The target is a YCII-related domain-containing protein from Harpellales.

Target sequence: MIQQNPKYFYFIIHESTDPIHVARKPSVVDEHVAYLKTIKAESYLQSAAVIKNKDGDYIGAILLCRADSEHHAKSLIENDPFVKDGIWDINTLKVHEVLIMHI

Starting binder: SEEAEYHRRALKRQARAYKKVLKAVRANPGSEELQEKLAIVKGYIFDFIAAQPELRDELAERALKLMQ

In silico complex, binder last:
């Protein structure tokens, strides 16, 4: 009955470089944004940032998620349309449990 | 506009992907797999252009130049 303390996870994931996935990305963006808004409204997604290379191309993302466990947090990312449709390369996913510093 | 710039950048990335596949097709012209990949990528590009009615003519002109 005692509610567990929330845990926070940073995820780093990179976009696929496969030409098919690169070309597909614009057709998936609206579904991806809608998904992010949904998990933000559920208080799971805390922050999202886009990784840029030196040329200004978007090459990945860094996400901060509140979740019950690492497993739960991974499932949130794996359900993202960008992962499902190959826009994000799941094999590049890095996950770190973090403690948020309030400074 | 920022919306127009976003669409131009997206098209440029798609065109680079198309040219990567086109280069691979030229190096292995007998590959049906590569020919299908080229058609799929081209299809995504044309679908993207068609979805932008106010920018369609500009994006189509750019695509013709970029995909050569």
């Amino acid at each position: 009955m005692i509610q567990q303390n929330p845990k926070y996870f940073y995820f780093i994931i990179h976009e696929s470089t496969d030409p098919i996935h690169v070309a597909r990305k614009p057709s998936v963006v609206d579904e991806h944004v809608a998904y992010l808004k949904t998990i933000k409204a559920e208080s799971y997604l805390q922050s999202a940032a886009v990784i840029k290379n030196k040329d200004g191309d978007y090459i990945g993302a860094i996400l901060l998620c509140r979740a019950d466990s690492e497993h739960h947090a991974k499932s949130l990312i794996e359900n993202d349309p960008f992962v499902k449709d190959g826009i994000w390369d799941i094999n590049t996913l890095k996950v770190h449990e973090v403690l948020i510093m309030h400074i | 506009s920022e919306e127009a710039e976003y669409h131009r950048r997206a098209l440029k990335r798609q065109a680079r992907a198309y040219k990567k596949v086109l280069k691979a097709v030229r190096a292995n012209p007998g590959s049906e797999e590569l020919q299908e990949k080229l058609a799929i990528v081209k299809g995504y590009i044309f679908d993207f252009i068609a979805a932008q009615p106010e920018l369609r003519d500009e994006l189509a002109e750019r695509a013709l130049k970029l995909m050569q």

All structures and binding outcomes here are computer predictions, not measurements.

## Round 1

Q: With the binder replacements R13F, Q14E and F48I, is predicted binding tightened or loosened?

A: Greatly loosened, with no reliable pose, so the starting design remains the parent, our running best. In its first helix, R13 forms a salt bridge with target E15 and a hydrogen bond to the target's Y58 backbone; phenylalanine's side chain can do neither. The binder's Q14 and F48 originally meet target A23 and P26, respectively.

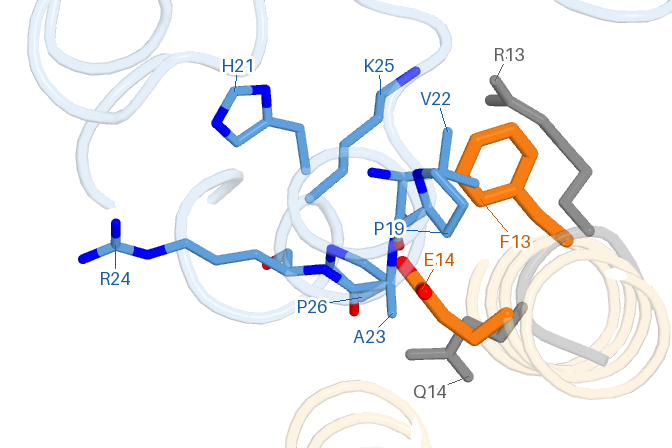
R13F and Q14E overlaid on the parent's pose near target V22, A23 and K25, with old side chains gray, new ones orange and target residues blue. The close-ups each come from a single predicted structure, whose polar contacts are dashed; the text follows the consensus of the predictions, so the two can differ.

## Round 2

Q: Would R13V, A17V and V21K tighten or loosen the modelled grip?

A: Loosen it severely, leaving placement uncertain. The parent's first helix covers target P19 with A17 and V21. Lysine may suit that nonpolar ring poorly, but R13's polar groups vanish too, so the cause is unresolved.

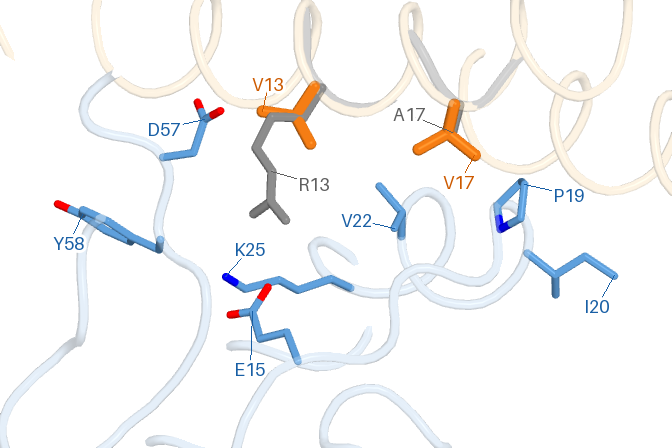
R13V and A17V overlaid near target E15, P19 and V22.

## Round 3

Q: True or false: R13E, I40M and Y44Q change predicted binding very little.

A: False; it deteriorates sharply, and no convincing complex emerges. Glutamate at binder position 13 could repel target E15. The second helix changes too, where I40 rests on target I20, and Y44 on target A23 and R24.

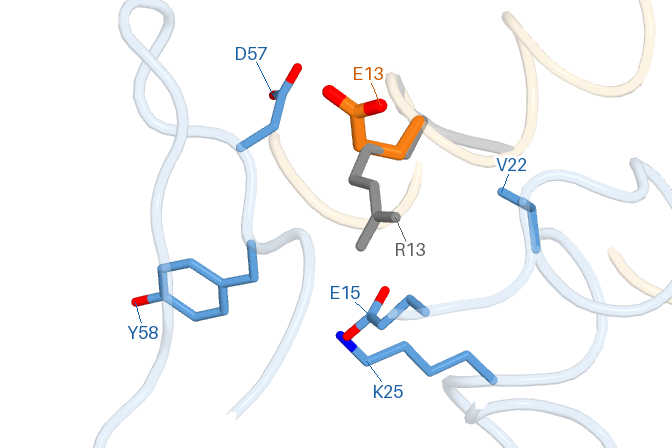
R13E overlaid near target E15, K25 and Y58.

## Round 4

Q: Is the R9K, A17V, I40V, Y44R variant a predicted upgrade or downgrade?

A: A large downgrade, without a dependable pose. The parent's R9 hydrogen-bonds to the backbone of target G56, which lysine might miss, while arginine at binder position 44 could repel target R24.

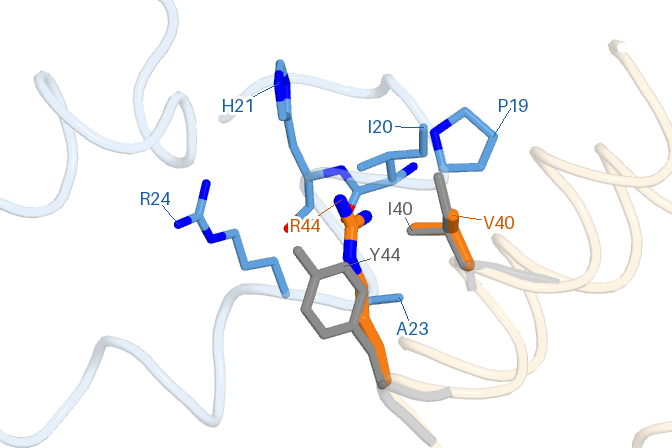
Y44R and I40V overlaid near target I20, A23 and R24.

## Round 5

Q: How is the Y6M, A10R, Q14M, Y44E variant expected to fare?

A: Far worse, with no settled position. The parent's Y6 and A10 only graze target V29 and P26. Arginine may crowd the latter, and glutamate lacks the ring that binder Y44 lays against target A23 and R24.

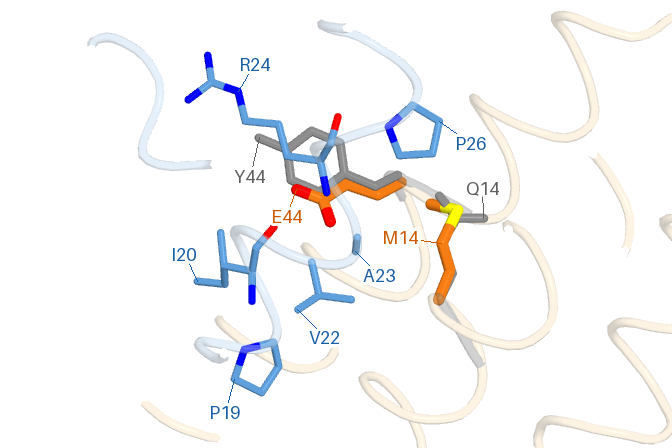
Q14M and Y44E overlaid near target A23, R24 and P26.

## Round 6

Q: With A10H, R13A, Q14L and V21A, is computed binding tightened or loosened?

A: Much loosened, and the pose is doubtful. The first helix gives up the side chains that hydrogen-bond to the target backbone at Y58 and A23, and offers less surface to target P19. Any of these could matter.

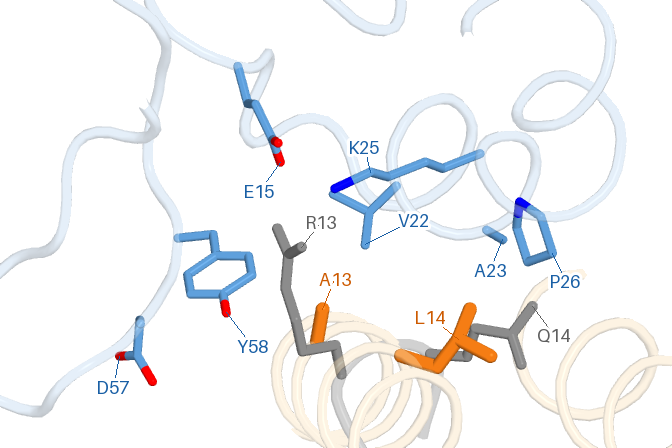
R13A and Q14L near target E15, A23 and Y58.

## Round 7

Q: Would Q14A, Y44H, D57P and L64K in the binder tighten or loosen the predicted grip?

A: Loosen it considerably. Binder A14 still touches target A23, and H44 adds target I20, but the unchanged R13 loses its bonds to target E15 and Y58. The other replacements lie in the third helix, off the interface, where proline might disturb the fold.

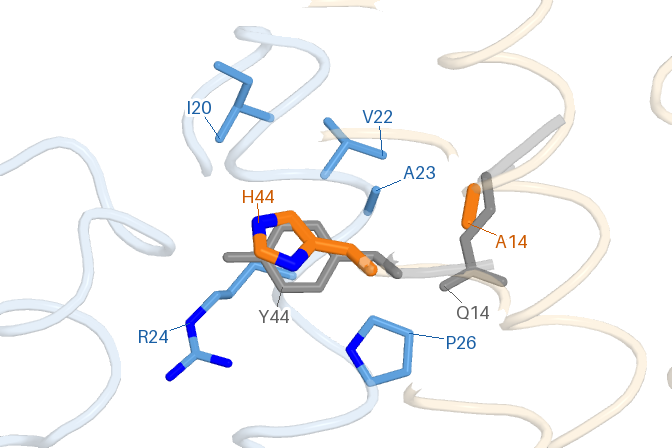
Y44H and Q14A near target I20, A23 and R24.

## Round 8

Q: True or false: R9M, R16Y, A17V and F48W barely change modelled binding.

A: False; it deteriorates badly. Binder V17 keeps alanine's partners and W48 extends to target S27. However, R9's hydrogen bond to target G56 and R16's salt bridge to target D57 disappear, as do R13's polar contacts. Extra packing apparently cannot compensate.

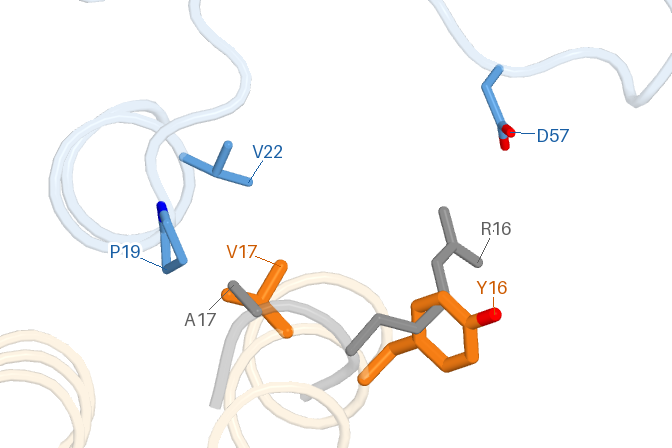
A17V and R16Y near target P19, V22 and D57.

## Round 9

Q: Is the R13N, R16Y, K37Y, Y44F variant an upgrade or a downgrade in the prediction?

A: A steep downgrade, with no trustworthy placement. The binder loses the positive charges facing target E15 and D57, plausibly a poor trade beside acidic loops. Its second helix also changes against target I20, A23 and R24.

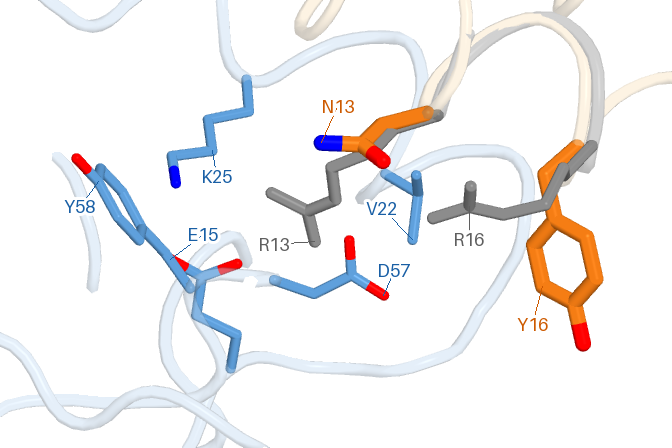
R13N and R16Y overlaid near target E15, D57 and Y58.

## Round 10

Q: How does the H7K, Q35R, Y44D variant fare in the model?

A: Much worse, and its pose is unresolved. The parent's H7 and Q35 make no consistent target contact, so suspicion falls on Y44D: short, charged aspartate seems a poor substitute for a ring covering target A23.

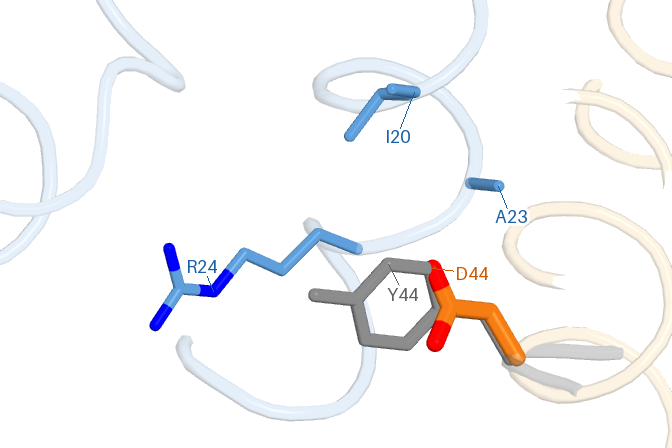
Y44D overlaid near target I20, A23 and R24.

## Round 11

Q: With Y6Q, Q14F and Y44R, is binding expected to tighten or loosen?

A: To loosen drastically, with no clear docking position. Phenylalanine cannot make Q14's hydrogen bond and may crowd target A23, while arginine again brings positive charge toward target R24.

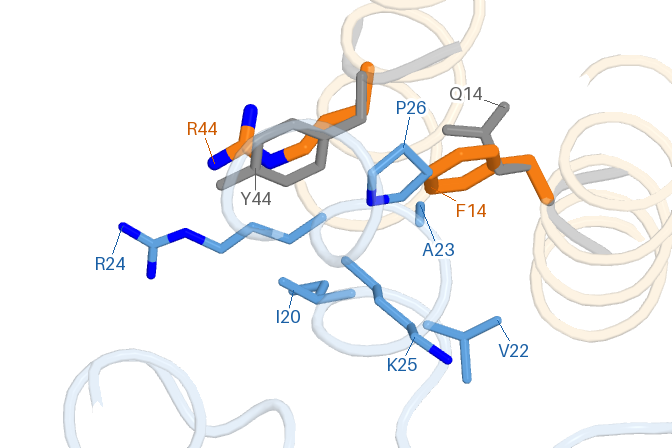
Y44R and Q14F overlaid near target A23 and R24.

## Round 12

Q: Would Y6R, L38A, I40L and G43A tighten or loosen the computed grip?

A: Loosen it substantially. Binder position 6 loses its light touch on target V29, and L40 only brushes target I20, where isoleucine packed. Binder positions 38 and 43 stay off the target. These small contact changes hardly explain so large a drop.

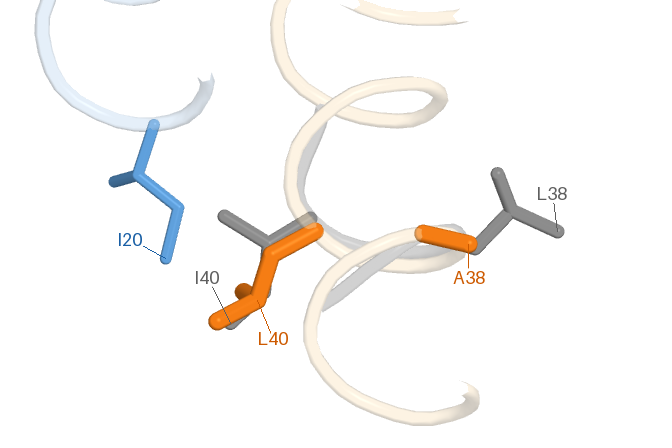
I40L and L38A with target I20.

## Round 13

Q: True or false: H7K, R9V, Q14A and R16K leave predicted binding almost unchanged.

A: False; it improves, and this variant becomes the parent. The pose shifts. Binder K7, unlike histidine, packs against target V29 and forms a salt bridge with target D30. V9 trades arginine's hydrogen bond for packing on target D57 and Y58. A14 keeps contact with target A23 without hydrogen bonding, and K16 preserves the salt bridge to target D57.

The binder's unchanged Y6 now nestles against target K25, V29 and Y58, and R13 is no longer close to target K25's like charge. The gain may come from this overall reseating, since H7K and Q14A also appear in earlier, losing combinations.

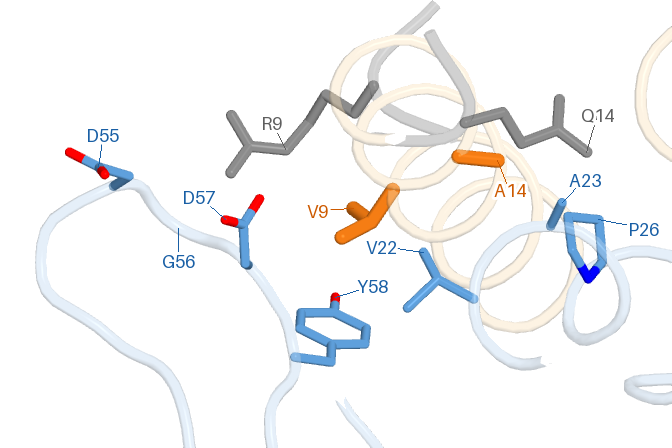
Q14A and R9V near target A23, D57 and Y58.

## Round 14

Q: Is the K7Y, A17V, V41A, Y44P variant a modelled upgrade or downgrade?

A: A major downgrade, lacking a credible pose. Tyrosine cannot keep K7's salt bridge to target D30, alanine shrinks V41's surface against target P19, I20 and A23, and proline probably disrupts the binder's second helix.

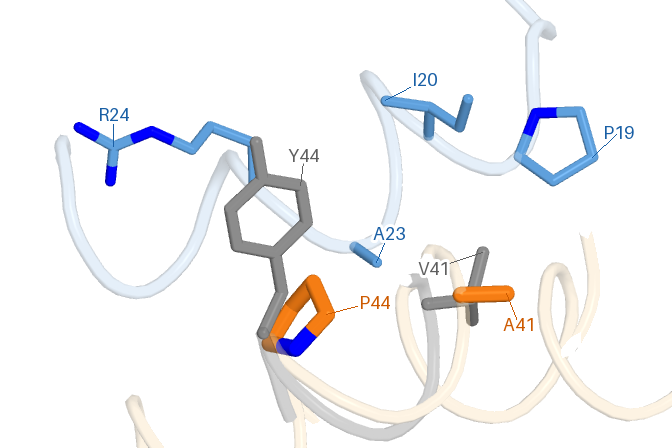
Y44P and V41A overlaid near target P19, I20 and A23.

## Round 15

Q: How is the Y6R, R13K, A17S, K37A variant predicted to fare?

A: Far worse, and it docks differently. Binder positions 6 and 13 lose steady contact, S17 moves from target P19 and V22 to P26, and A37 meets target P19 as well as I20. Losing Y6's ring against target K25, V29, Y58 and F82 may help unseat the helix.

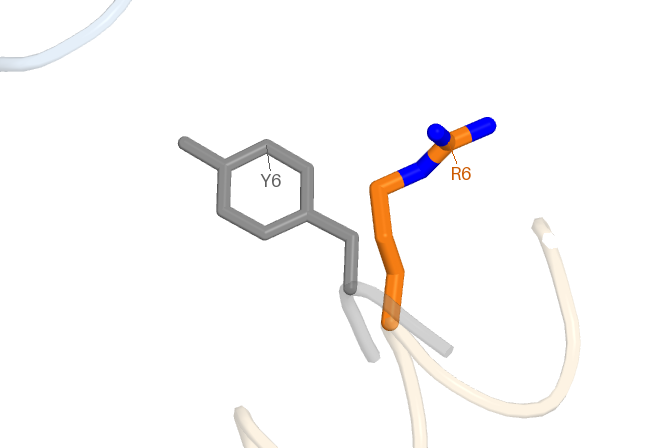
Y6R, with the old binder laid onto the new pose and no target residue close enough to draw.

## Round 16

Q: With E5D, K7M, L11I and R13Q, is predicted binding tightened or loosened?

A: Seemingly neither, so the parent stays. The salt bridges to target D30 and E15 go, but binder M7 and I11 pack on target P26, and Q13 keeps the hydrogen bond to the target's Y58 backbone. D5, like glutamate, just skims target Y58. Those salt bridges thus seem dispensable when the backbone bond survives and packing grows.

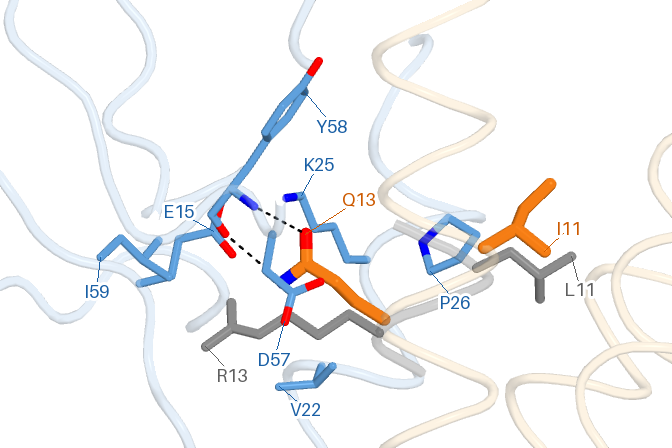
R13Q and L11I near target E15, P26 and Y58.

## Round 17

Q: Would K20E, Y44H and L55F tighten or loosen the modelled grip?

A: Tighten it, and all three pass into the new parent. Binder H44 keeps a ring against target A23 and R24 and adds I20; positions 20 and 55 make no steady contact before or after. Binder Y6 gains target V33 and K12 hydrogen-bonds to the backbone of target D55, while F48 leaves target S27. Histidine may fit more snugly, but it is not tested alone and also features in round 7's loss.

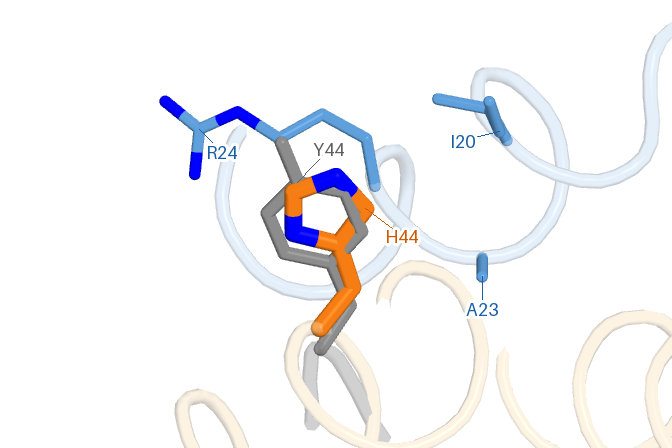
Y44H near target I20, A23 and R24.

## Round 18

Q: True or false: R13M, A17L, I40L and I45V hardly affect computed binding.

A: False; it deteriorates greatly. Binder M13 packs on target D57 and Y58 but loses both the salt bridge and the backbone hydrogen bond, a plausible cause given round 16. L17 and L40 keep their partners, while V45 loses a faint touch on target A23. A new salt bridge from binder E3 to target K37 brings no rescue.

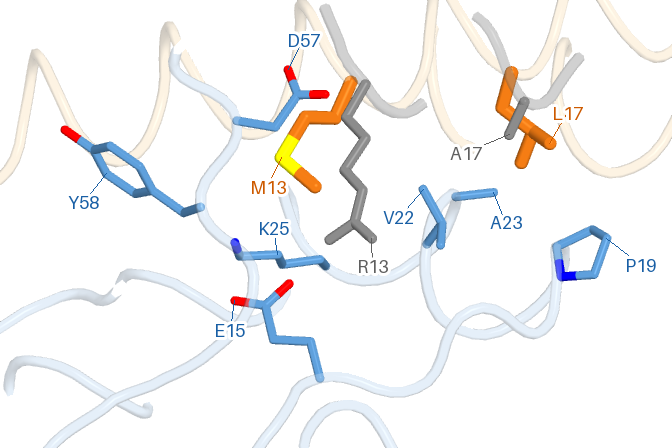
R13M and A17L near target E15, P19 and Y58.

## Round 19

Q: Is the V9I, A14L, V21W, I40L variant an expected upgrade or downgrade?

A: A heavy downgrade, with no firm pose. The parent's V9, A14, V21 and I40 sit against target Y58, A23, P19 and I20, respectively. Bulkier or differently branched side chains may spoil that fit.

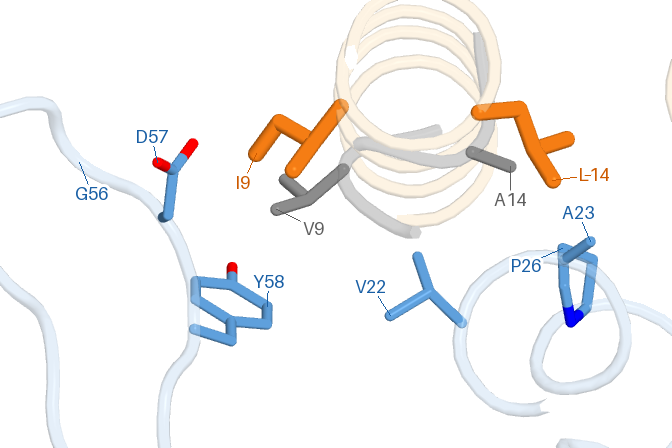
A14L and V9I near target A23, D57 and Y58.

## What the target wants

The best design comes from round 17. It carries H7K, R9V, Q14A, R16K, K20E, Y44H and L55F, has a confidently modelled interface, and is predicted to bind better than the start.

Final binder: SEEAEYKRVALKRAAKAYKEVLKAVRANPGSEELQEKLAIVKGHIFDFIAAQPEFRDELAERALKLMQ

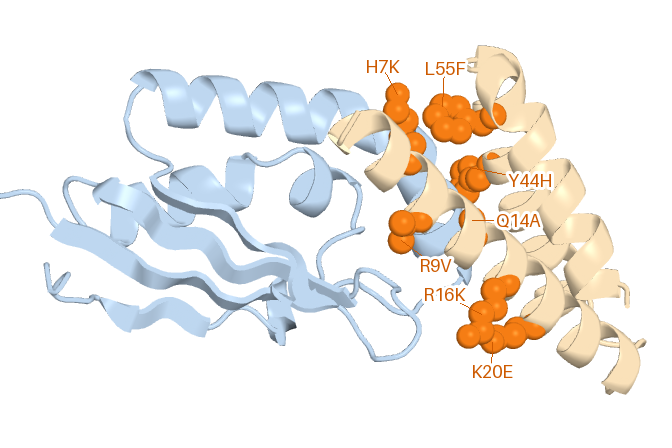
The final complex, with the target pale blue, the binder pale orange and side chains that differ from the start as orange spheres.

Since replacements always come in groups, single-position preferences are inferences. On the binder's first helix, the predictions favor an aromatic Y6 against target V29, Y58 and their neighbors, and a hydrogen-bond donor at 13 that reaches the target's Y58 backbone. Arginine does this while pairing with target E15; glutamine also serves in one combination. Binder position 7 suits a long side chain over target V29, with lysine adding a salt bridge to target D30. Compact, nonpolar V9, A10, A14, A17 and V21 complete this face, and K12 bonds to the target's D55 backbone.

On the second helix, the predictions favor K37, I40 and V41 around target I20, a ring such as histidine at 44 against target I20, A23 and R24, and F48 on target P26.

They disfavor combinations that remove the ring at binder position 6 or 44, lose the backbone bond from 13, put bulk at 10, 14 or 17, or introduce proline into a helix.